Shaping an Antibody Interface for NrdH-redoxin

The surface of NrdH-redoxin covered by this antibody Fv comprised the start of a helix near the N-terminus, an acidic loop, and a stretch of strand and loop bearing adjacent aromatic side chains. All structures and binding outcomes described here were computed rather than measured.

Target sequence: MHQIQLLVRKDCHLCHAARATVAEVTSRLNMEFSELDIDEHPELLSKHHEEVPVLFIDGQVRDFWTIDPQRLERLLSN

Starting Fv: VH: QVQLVQSGAEVKKPGASVKVSCKAFGYTFTSYPIHWVRQAPGQGLEWVGWILSSSGGTNYAQKFQGRVTMTRDTSISTAYMELSRLRSDDTAVYYCARMRLNSGSLDIWGQGTMVTVSS VL: DIQMTQSPSSVSASVGDRVTIACRASESIQKGANWYQQRPGKAPQLLIYAASYLESGVPSRFSGSGSGTDFTLTINSLQPEDFATYYCQQAYGRRITFGGGTKLEIK

Structure prediction before any mutation:
Amino acid sequence: MHQIQLLVRKDCHLCHAARATVAEVTSRLNMEFSELDIDEHPELLSKHHEEVPVLFIDGQVRDFWTIDPQRLERLLSN
Amino acid sequence: QVQLVQSGAEVKKPGASVKVSCKAFGYTFTSYPIHWVRQAPGQGLEWVGWILSSSGGTNYAQKFQGRVTMTRDTSISTAYMELSRLRSDDTAVYYCARMRLNSGSLDIWGQGTMVTVSS
Amino acid sequence: DIQMTQSPSSVSASVGDRVTIACRASESIQKGANWYQQRPGKAPQLLIYAASYLESGVPSRFSGSGSGTDFTLTINSLQPEDFATYYCQQAYGRRITFGGGTKLEIK
Repeated sequence: MHQIQLLVRKDCHLCHAARATVAEVTSRLNMEFSELDIDEHPELLSKHHEEVPVLFIDGQVRDFWTIDPQRLERLLSN
Repeated sequence: QVQLVQSGAEVKKPGASVKVSCKAFGYTFTSYPIHWVRQAPGQGLEWVGWILSSSGGTNYAQKFQGRVTMTRDTSISTAYMELSRLRSDDTAVYYCARMRLNSGSLDIWGQGTMVTVSS
Repeated sequence: DIQMTQSPSSVSASVGDRVTIACRASESIQKGANWYQQRPGKAPQLLIYAASYLESGVPSRFSGSGSGTDFTLTINSLQPEDFATYYCQQAYGRRITFGGGTKLEIK
């Protein structure tokens, strides 16, 4: 239903926290998400390198650095 | 050597504006966001806002919305904070600080700029 | 915005003592707490990031712990140069906040 993507980087403490939040929420909603390593995507790197981790829902940036689990659940429930 | 160097102390009257500069040395300016944090005499640290050095995107603390503008000039590796409609309780040392992307920590701080607002 | 409640506001201790400073977030910030030392007349300096990681160049007598809402900074074997004010900071949201500070006075 929703395309959920988390843009991450290696050796990133904020990314570990964001991954845990997204995994917890999507698991409760029986949804999947994917991760993208920013260093493997030059266009995303140039645009978002200061914002990692970035949460994309249906191709739109919806959160970054830290993911609000309640807001994420609301966004996914529509 | 990685450092942030700020402009000098300012004395202003109520109602005026102040613009503080923060120049980066020893690292790629556009790779790290800049935060602004102030400290009134004898008080704690208060976050003012941040600017993304590459894109110029900003976010401000609620109490400064409408009075603060953060900008940067990437050609000279410099961030700016302008605070308008000054009042006496804006008297503080204003710091810029670099955000380390992996942890969200402020790993390099400028020396601070004292802004005094008095009649 | 996430509130950071720091305690105590001040503490007096002797050289060699162990001191623990607490910080509580108003909601879970996972491990998104950072700690700073500010000596009088100086800018703050990063001590601890991501709750428990020691910044390079910081003496090993400093340590951090916690997750969720409760975090601590511990100084083992207090030294005279540790006289300073300590701040916690949440790095969870896009709008960061600091604790109120803890002034450490050396007897």

Binder residues carry the prefix VH or VL, and residues without a prefix belong to the target. Numbering is sequential along each chain. In the starting model, VH CDR-H1 and CDR-H2 met H49, E50, E51, F64 and W65, while CDR-H3 reached across to C12, H13 and L14. VL covered H13, A17, T21 and much of the segment from D63 to I67. Each design was made from, and compared with, the best so far, called the incumbent.

1. Owing to VH G104F, the predicted complex weakened greatly. The CDR-H3 glycine had only grazed L14, and with phenylalanine in its place the Fv could not be positioned reliably on the target. The site may have lacked room for a ring, or the loop may have needed the backbone freedom of glycine.

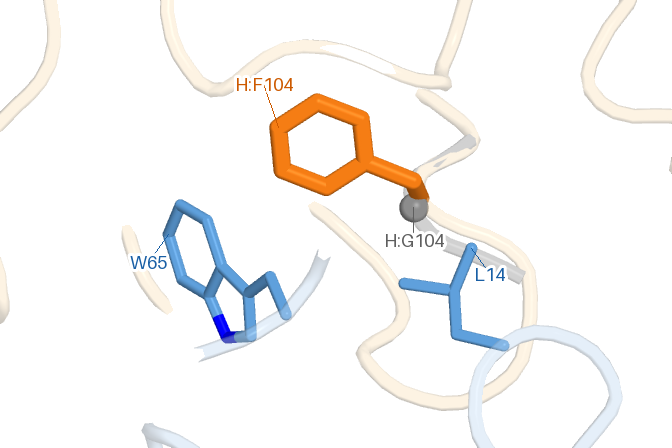
VH G104F is shown near L14 and W65, with the old side chain gray, the new one orange and target residues blue. The close-ups each come from a single predicted structure, whose polar contacts are dashed; the discussion ignores those that don't recur across predictions.

2. Relative to the incumbent, VH P33N made the modelled interaction much weaker. The CDR-H1 proline had rested against E50 and W65, whereas the asparagine variant yielded no dependable binding geometry. A polar amide was probably a poor substitute for a compact, nonpolar ring beside the tryptophan.

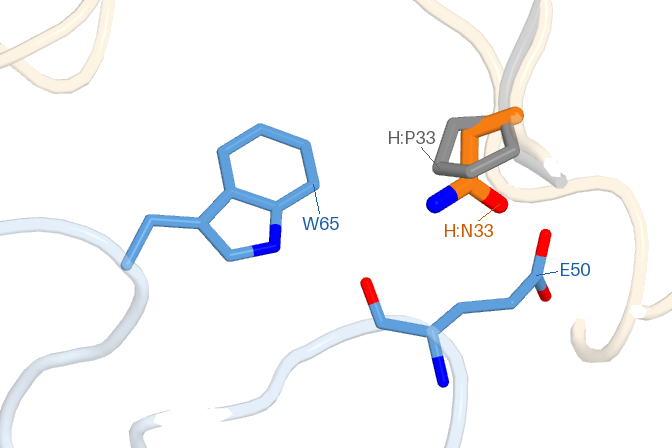
VH P33N is overlaid on the earlier design's pose, beside E50 and W65.

3. VH Y32S: a better predicted binder, and the new incumbent. Both tyrosine and serine at this CDR-H1 position made only glancing contact with E50, so the contacts did not explain the gain. The aromatic ring appeared dispensable.

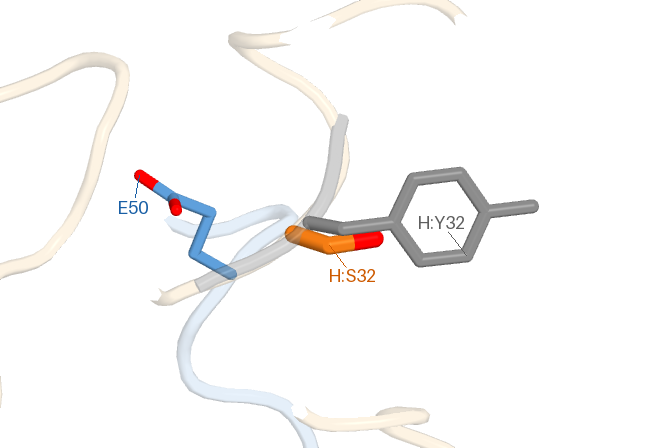
VH Y32S is shown next to E50.

4. Owing to VH G104R, the computed complex weakened sharply. Arginine lay against L14 and W65, where glycine had merely brushed L14. Elsewhere, however, VH P33 lost its packing with W65, VH N102 its backbone hydrogen bond with L14, and VL Q30 its hydrogen bond to T21. Together with the phenylalanine result, this suggested that bulk here disturbed the fit of the surrounding loops.

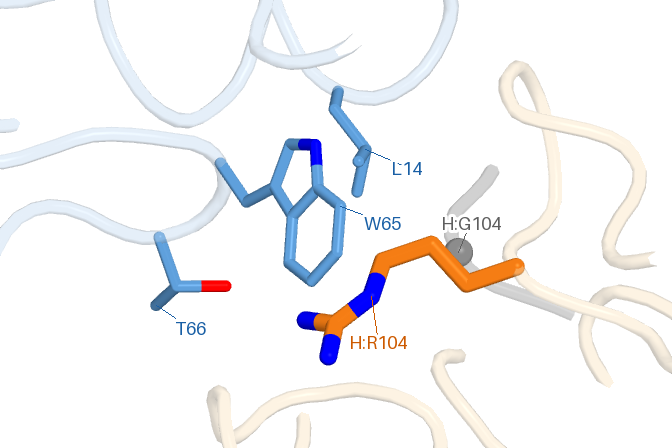
VH G104R is shown with L14, W65 and T66.

5. Compared with the incumbent, VH N102T made the predicted interaction neither stronger nor weaker. Threonine kept the backbone-to-backbone hydrogen bonds from CDR-H3 to H13 and L14 and added packing against C12. Those bonds required no side-chain atoms, which probably explained the tolerance. Asparagine was retained.

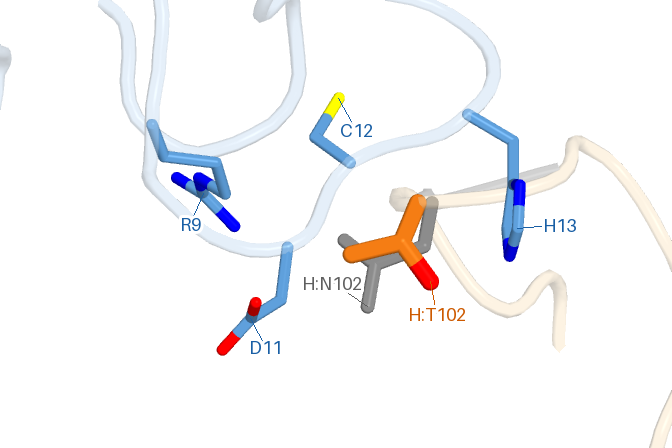
VH N102T appears alongside R9, D11, C12 and H13.

6. VL A91L: a far better binder by prediction, and the next incumbent. Alanine in CDR-L3 had scarcely reached L14 and T66, whereas leucine packed against W65. Covering more of the indole with a nonpolar side chain plausibly outweighed the accompanying loss of the backbone hydrogen bond from VL Y92 to T66.

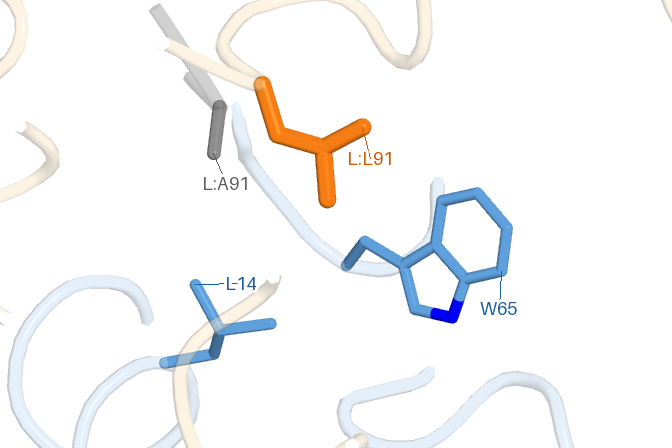
VL A91L is drawn with L14 and W65.

7. With VH S32Y, the modelled complex stayed about as stable as before. The restored tyrosine skimmed E50, just as serine had. The advantage of serine in design 3 was thus no longer evident once VL L91 was present, although serine remained in the incumbent.

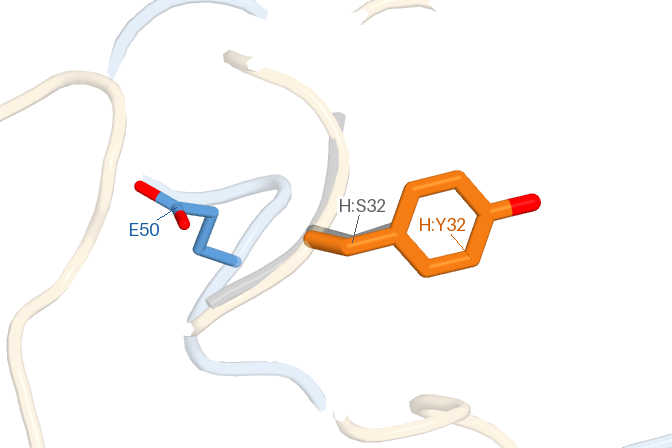
VH S32Y is shown beside E50.

8. Relative to the incumbent, VH S53A left the computed interaction essentially unchanged. This CDR-H2 residue hydrogen-bonded to E50 through its backbone both before and after the change, so the hydroxyl appeared to contribute little. The change was not carried forward.

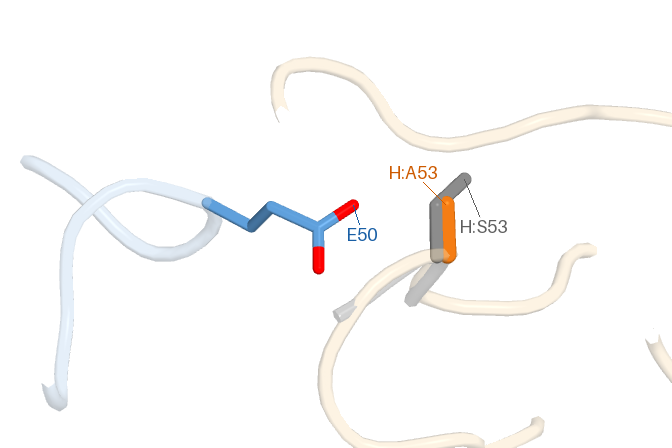
VH S53A is drawn with E50.

9. VH P33Q: a much worse predicted binder. Glutamine kept contact with W65 but exchanged the proline's packing against E50 for a hydrogen bond to that residue's backbone. VH S55 also gained hydrogen bonds to E50. Polar groups must shed water to form such bonds, and these apparently did not make up for the shape and rigidity of proline.

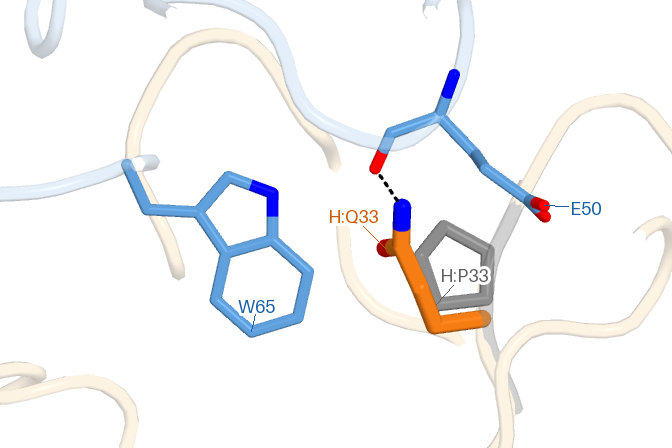
VH P33Q appears with E50 and W65.

10. With VH N102G, the predicted complex held together as before, and the incumbent stood. Even without a side chain, the residue maintained its main-chain hydrogen bonds with H13 and L14. The similar results for asparagine, threonine and glycine pointed to the backbone as the working part of this position.

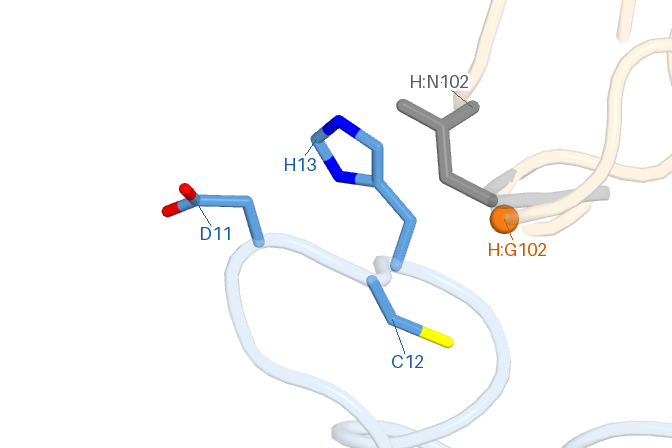
VH N102G is shown near D11, C12 and H13.

11. Against the incumbent, VL Y49L made the modelled interaction neither tighter nor looser, and was not kept. The framework tyrosine had leaned on H13, which leucine only just reached. Close aromatic contact from this position therefore seemed to matter little.

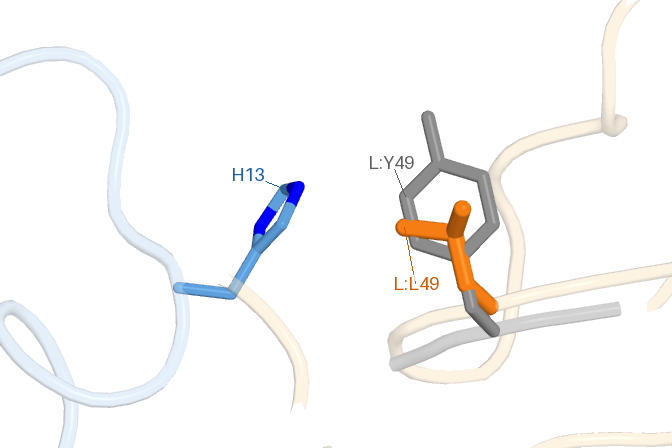
VL Y49L is drawn beside H13.

12. VL A50N: no appreciable change in predicted binding. Asparagine preserved the packing of the CDR-L2 alanine against H13 and added a hydrogen bond to it. That bond may only have repaid the cost of removing water from the amide. Alanine stayed.

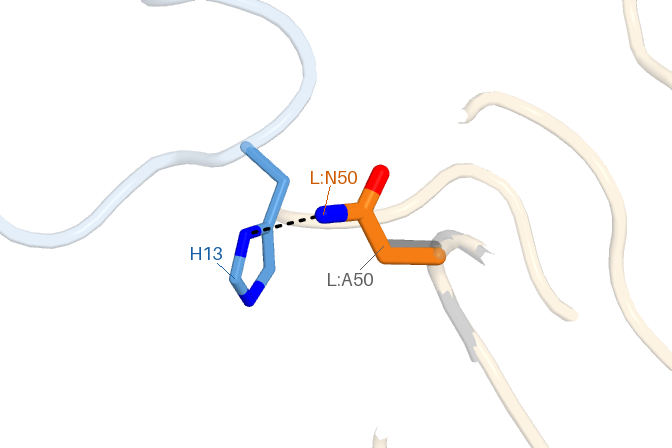
VL A50N is shown with H13.

13. Owing to VL L91F, the computed complex weakened. Phenylalanine contacted L14 as well as W65, the partner of the leucine it replaced, yet the wider contact did not help. Since alanine had also been inferior, the site seemed to suit an intermediate size, with a rigid, flat ring fitting less well than a branched aliphatic chain.

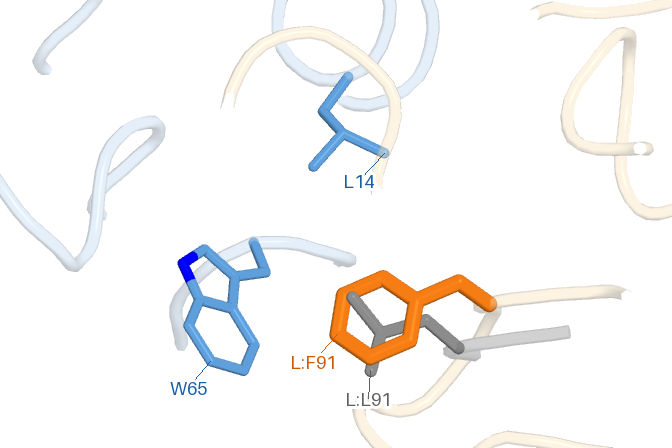
VL L91F appears next to L14 and W65.

14. Relative to the incumbent, VH S53N made the predicted interaction neither stronger nor weaker. The backbone hydrogen bond to E50 persisted, as it had with alanine, again suggesting little preference among modestly sized side chains. Serine was kept.

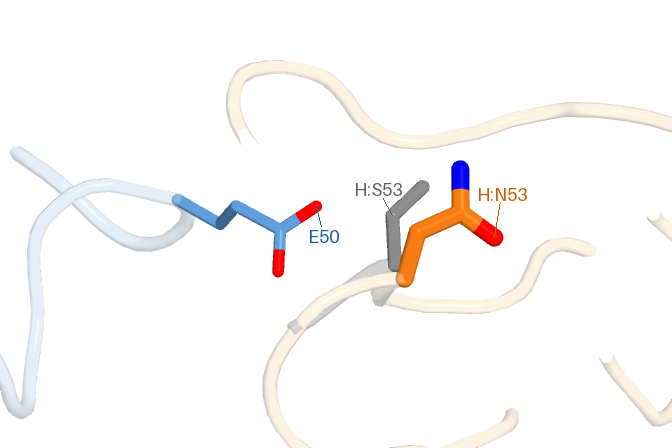
VH S53N is shown near E50.

15. VH S32R: about the same computed binding, and no new incumbent. Although arginine offered a positive charge near the acidic loop, it touched E50 as lightly as serine had and formed no salt bridge. VL Y92 meanwhile lost its packing against T66 without evident net cost.

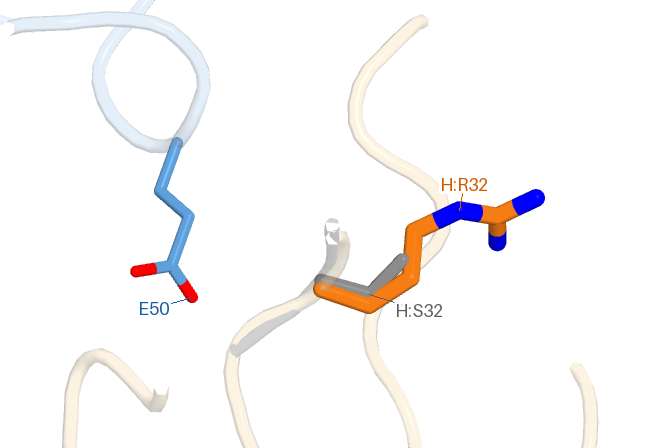
VH S32R is drawn next to E50.

16. Owing to VH P33A, the modelled complex weakened. Alanine still met W65 but no longer packed against E50, and a new backbone hydrogen bond from VH S55 to E50 did not compensate. The penalty was milder than with asparagine or glutamine, suggesting that a small nonpolar group reproduced part of the proline's role.

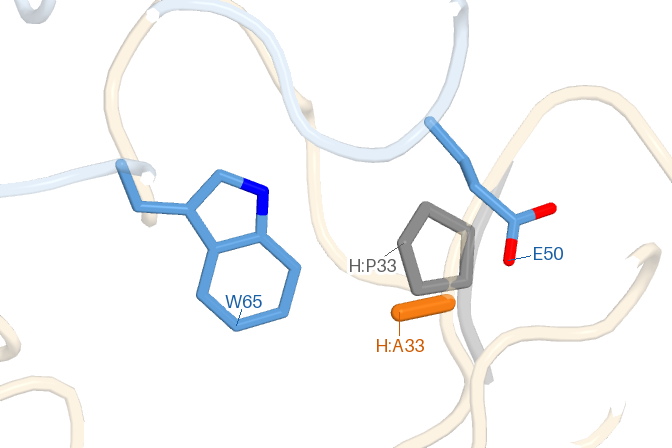
VH P33A is shown with E50 and W65.

17. Compared with the incumbent, VL Y92S made the predicted interaction stronger, and the change was adopted. The CDR-L3 tyrosine had packed against T66 and hydrogen-bonded to the backbone of I67, whereas serine only grazed T66. These losses did not explain the improvement, though a smaller residue may have let the loop settle more comfortably.

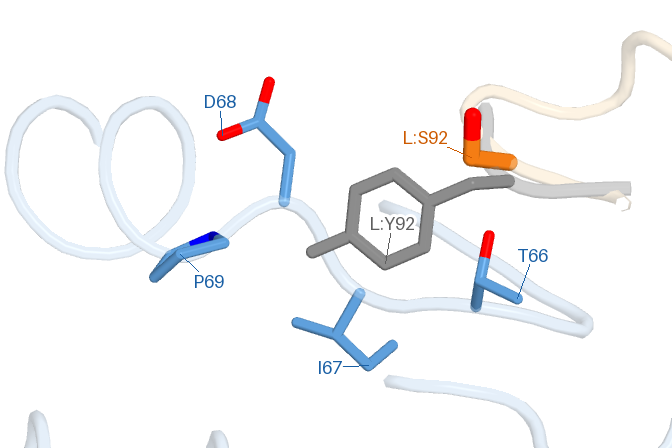
VL Y92S appears with T66, I67, D68 and P69.

18. VH L52Y: a far worse binder in the prediction. Tyrosine retained the CDR-H2 leucine's contacts with E50, E51 and W65 and added a hydrogen bond to E51, but VL R94 lost its packing against W65. The larger ring may have upset the shared fit of VH and VL around the tryptophan.

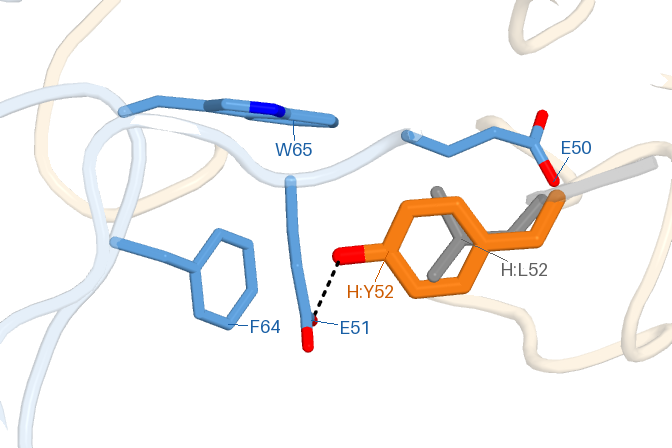
VH L52Y is drawn with E50, E51, F64 and W65.

The best design overall was design 17, which combined VH Y32S, VL A91L and VL Y92S and was predicted to bind far better than the starting Fv.

Final Fv: VH: QVQLVQSGAEVKKPGASVKVSCKAFGYTFTSSPIHWVRQAPGQGLEWVGWILSSSGGTNYAQKFQGRVTMTRDTSISTAYMELSRLRSDDTAVYYCARMRLNSGSLDIWGQGTMVTVSS VL: DIQMTQSPSSVSASVGDRVTIACRASESIQKGANWYQQRPGKAPQLLIYAASYLESGVPSRFSGSGSGTDFTLTINSLQPEDFATYYCQQLSGRRITFGGGTKLEIK

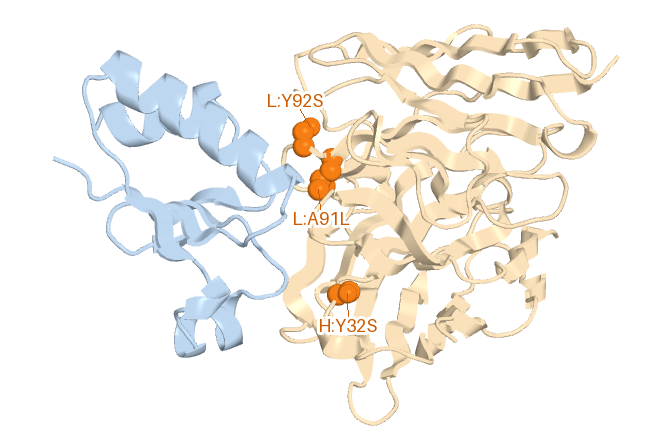
The whole final complex is shown with the target pale blue, the binder pale orange and the side chains that differ from the start as orange spheres.

The final interface, which was modelled with confidence, centred on W65. Around it lay VH P33, VH W50, VH L52, VH M99, VH L101, VL L91 and VL R94. Where this cluster was varied, the predictions favored nonpolar side chains of closely matched size: proline at VH 33 and leucine at both VH 52 and VL 91. Nearby, they favored small residues, namely glycine over phenylalanine or arginine at VH 104 and serine over tyrosine at VL 92.

Much of the surrounding hydrogen bonding used the binder's backbone, linking VH T30 to H49, VH S53 and VH S54 to E50, VH N102 to H13 and L14, and VL G93 to T66. VH 53 and VH 102 tolerated the replacements tried, as did VL 49 and VL 50 beside H13, while the preference for serine at VH 32 appeared only in the starting background. VL R94 formed a salt bridge with D63 despite lying near the like charge of R71, and VL Q30 hydrogen-bonded to A17 and T21, but neither binder position was varied.

The predictions therefore favored a snug nonpolar enclosure for W65, with the neighbouring backbone contacts left in place. They disfavored replacing VH P33, adding bulk at VH 104, or putting aromatic rings at VH 52 or VL 91, even when such a change brought an extra contact or hydrogen bond.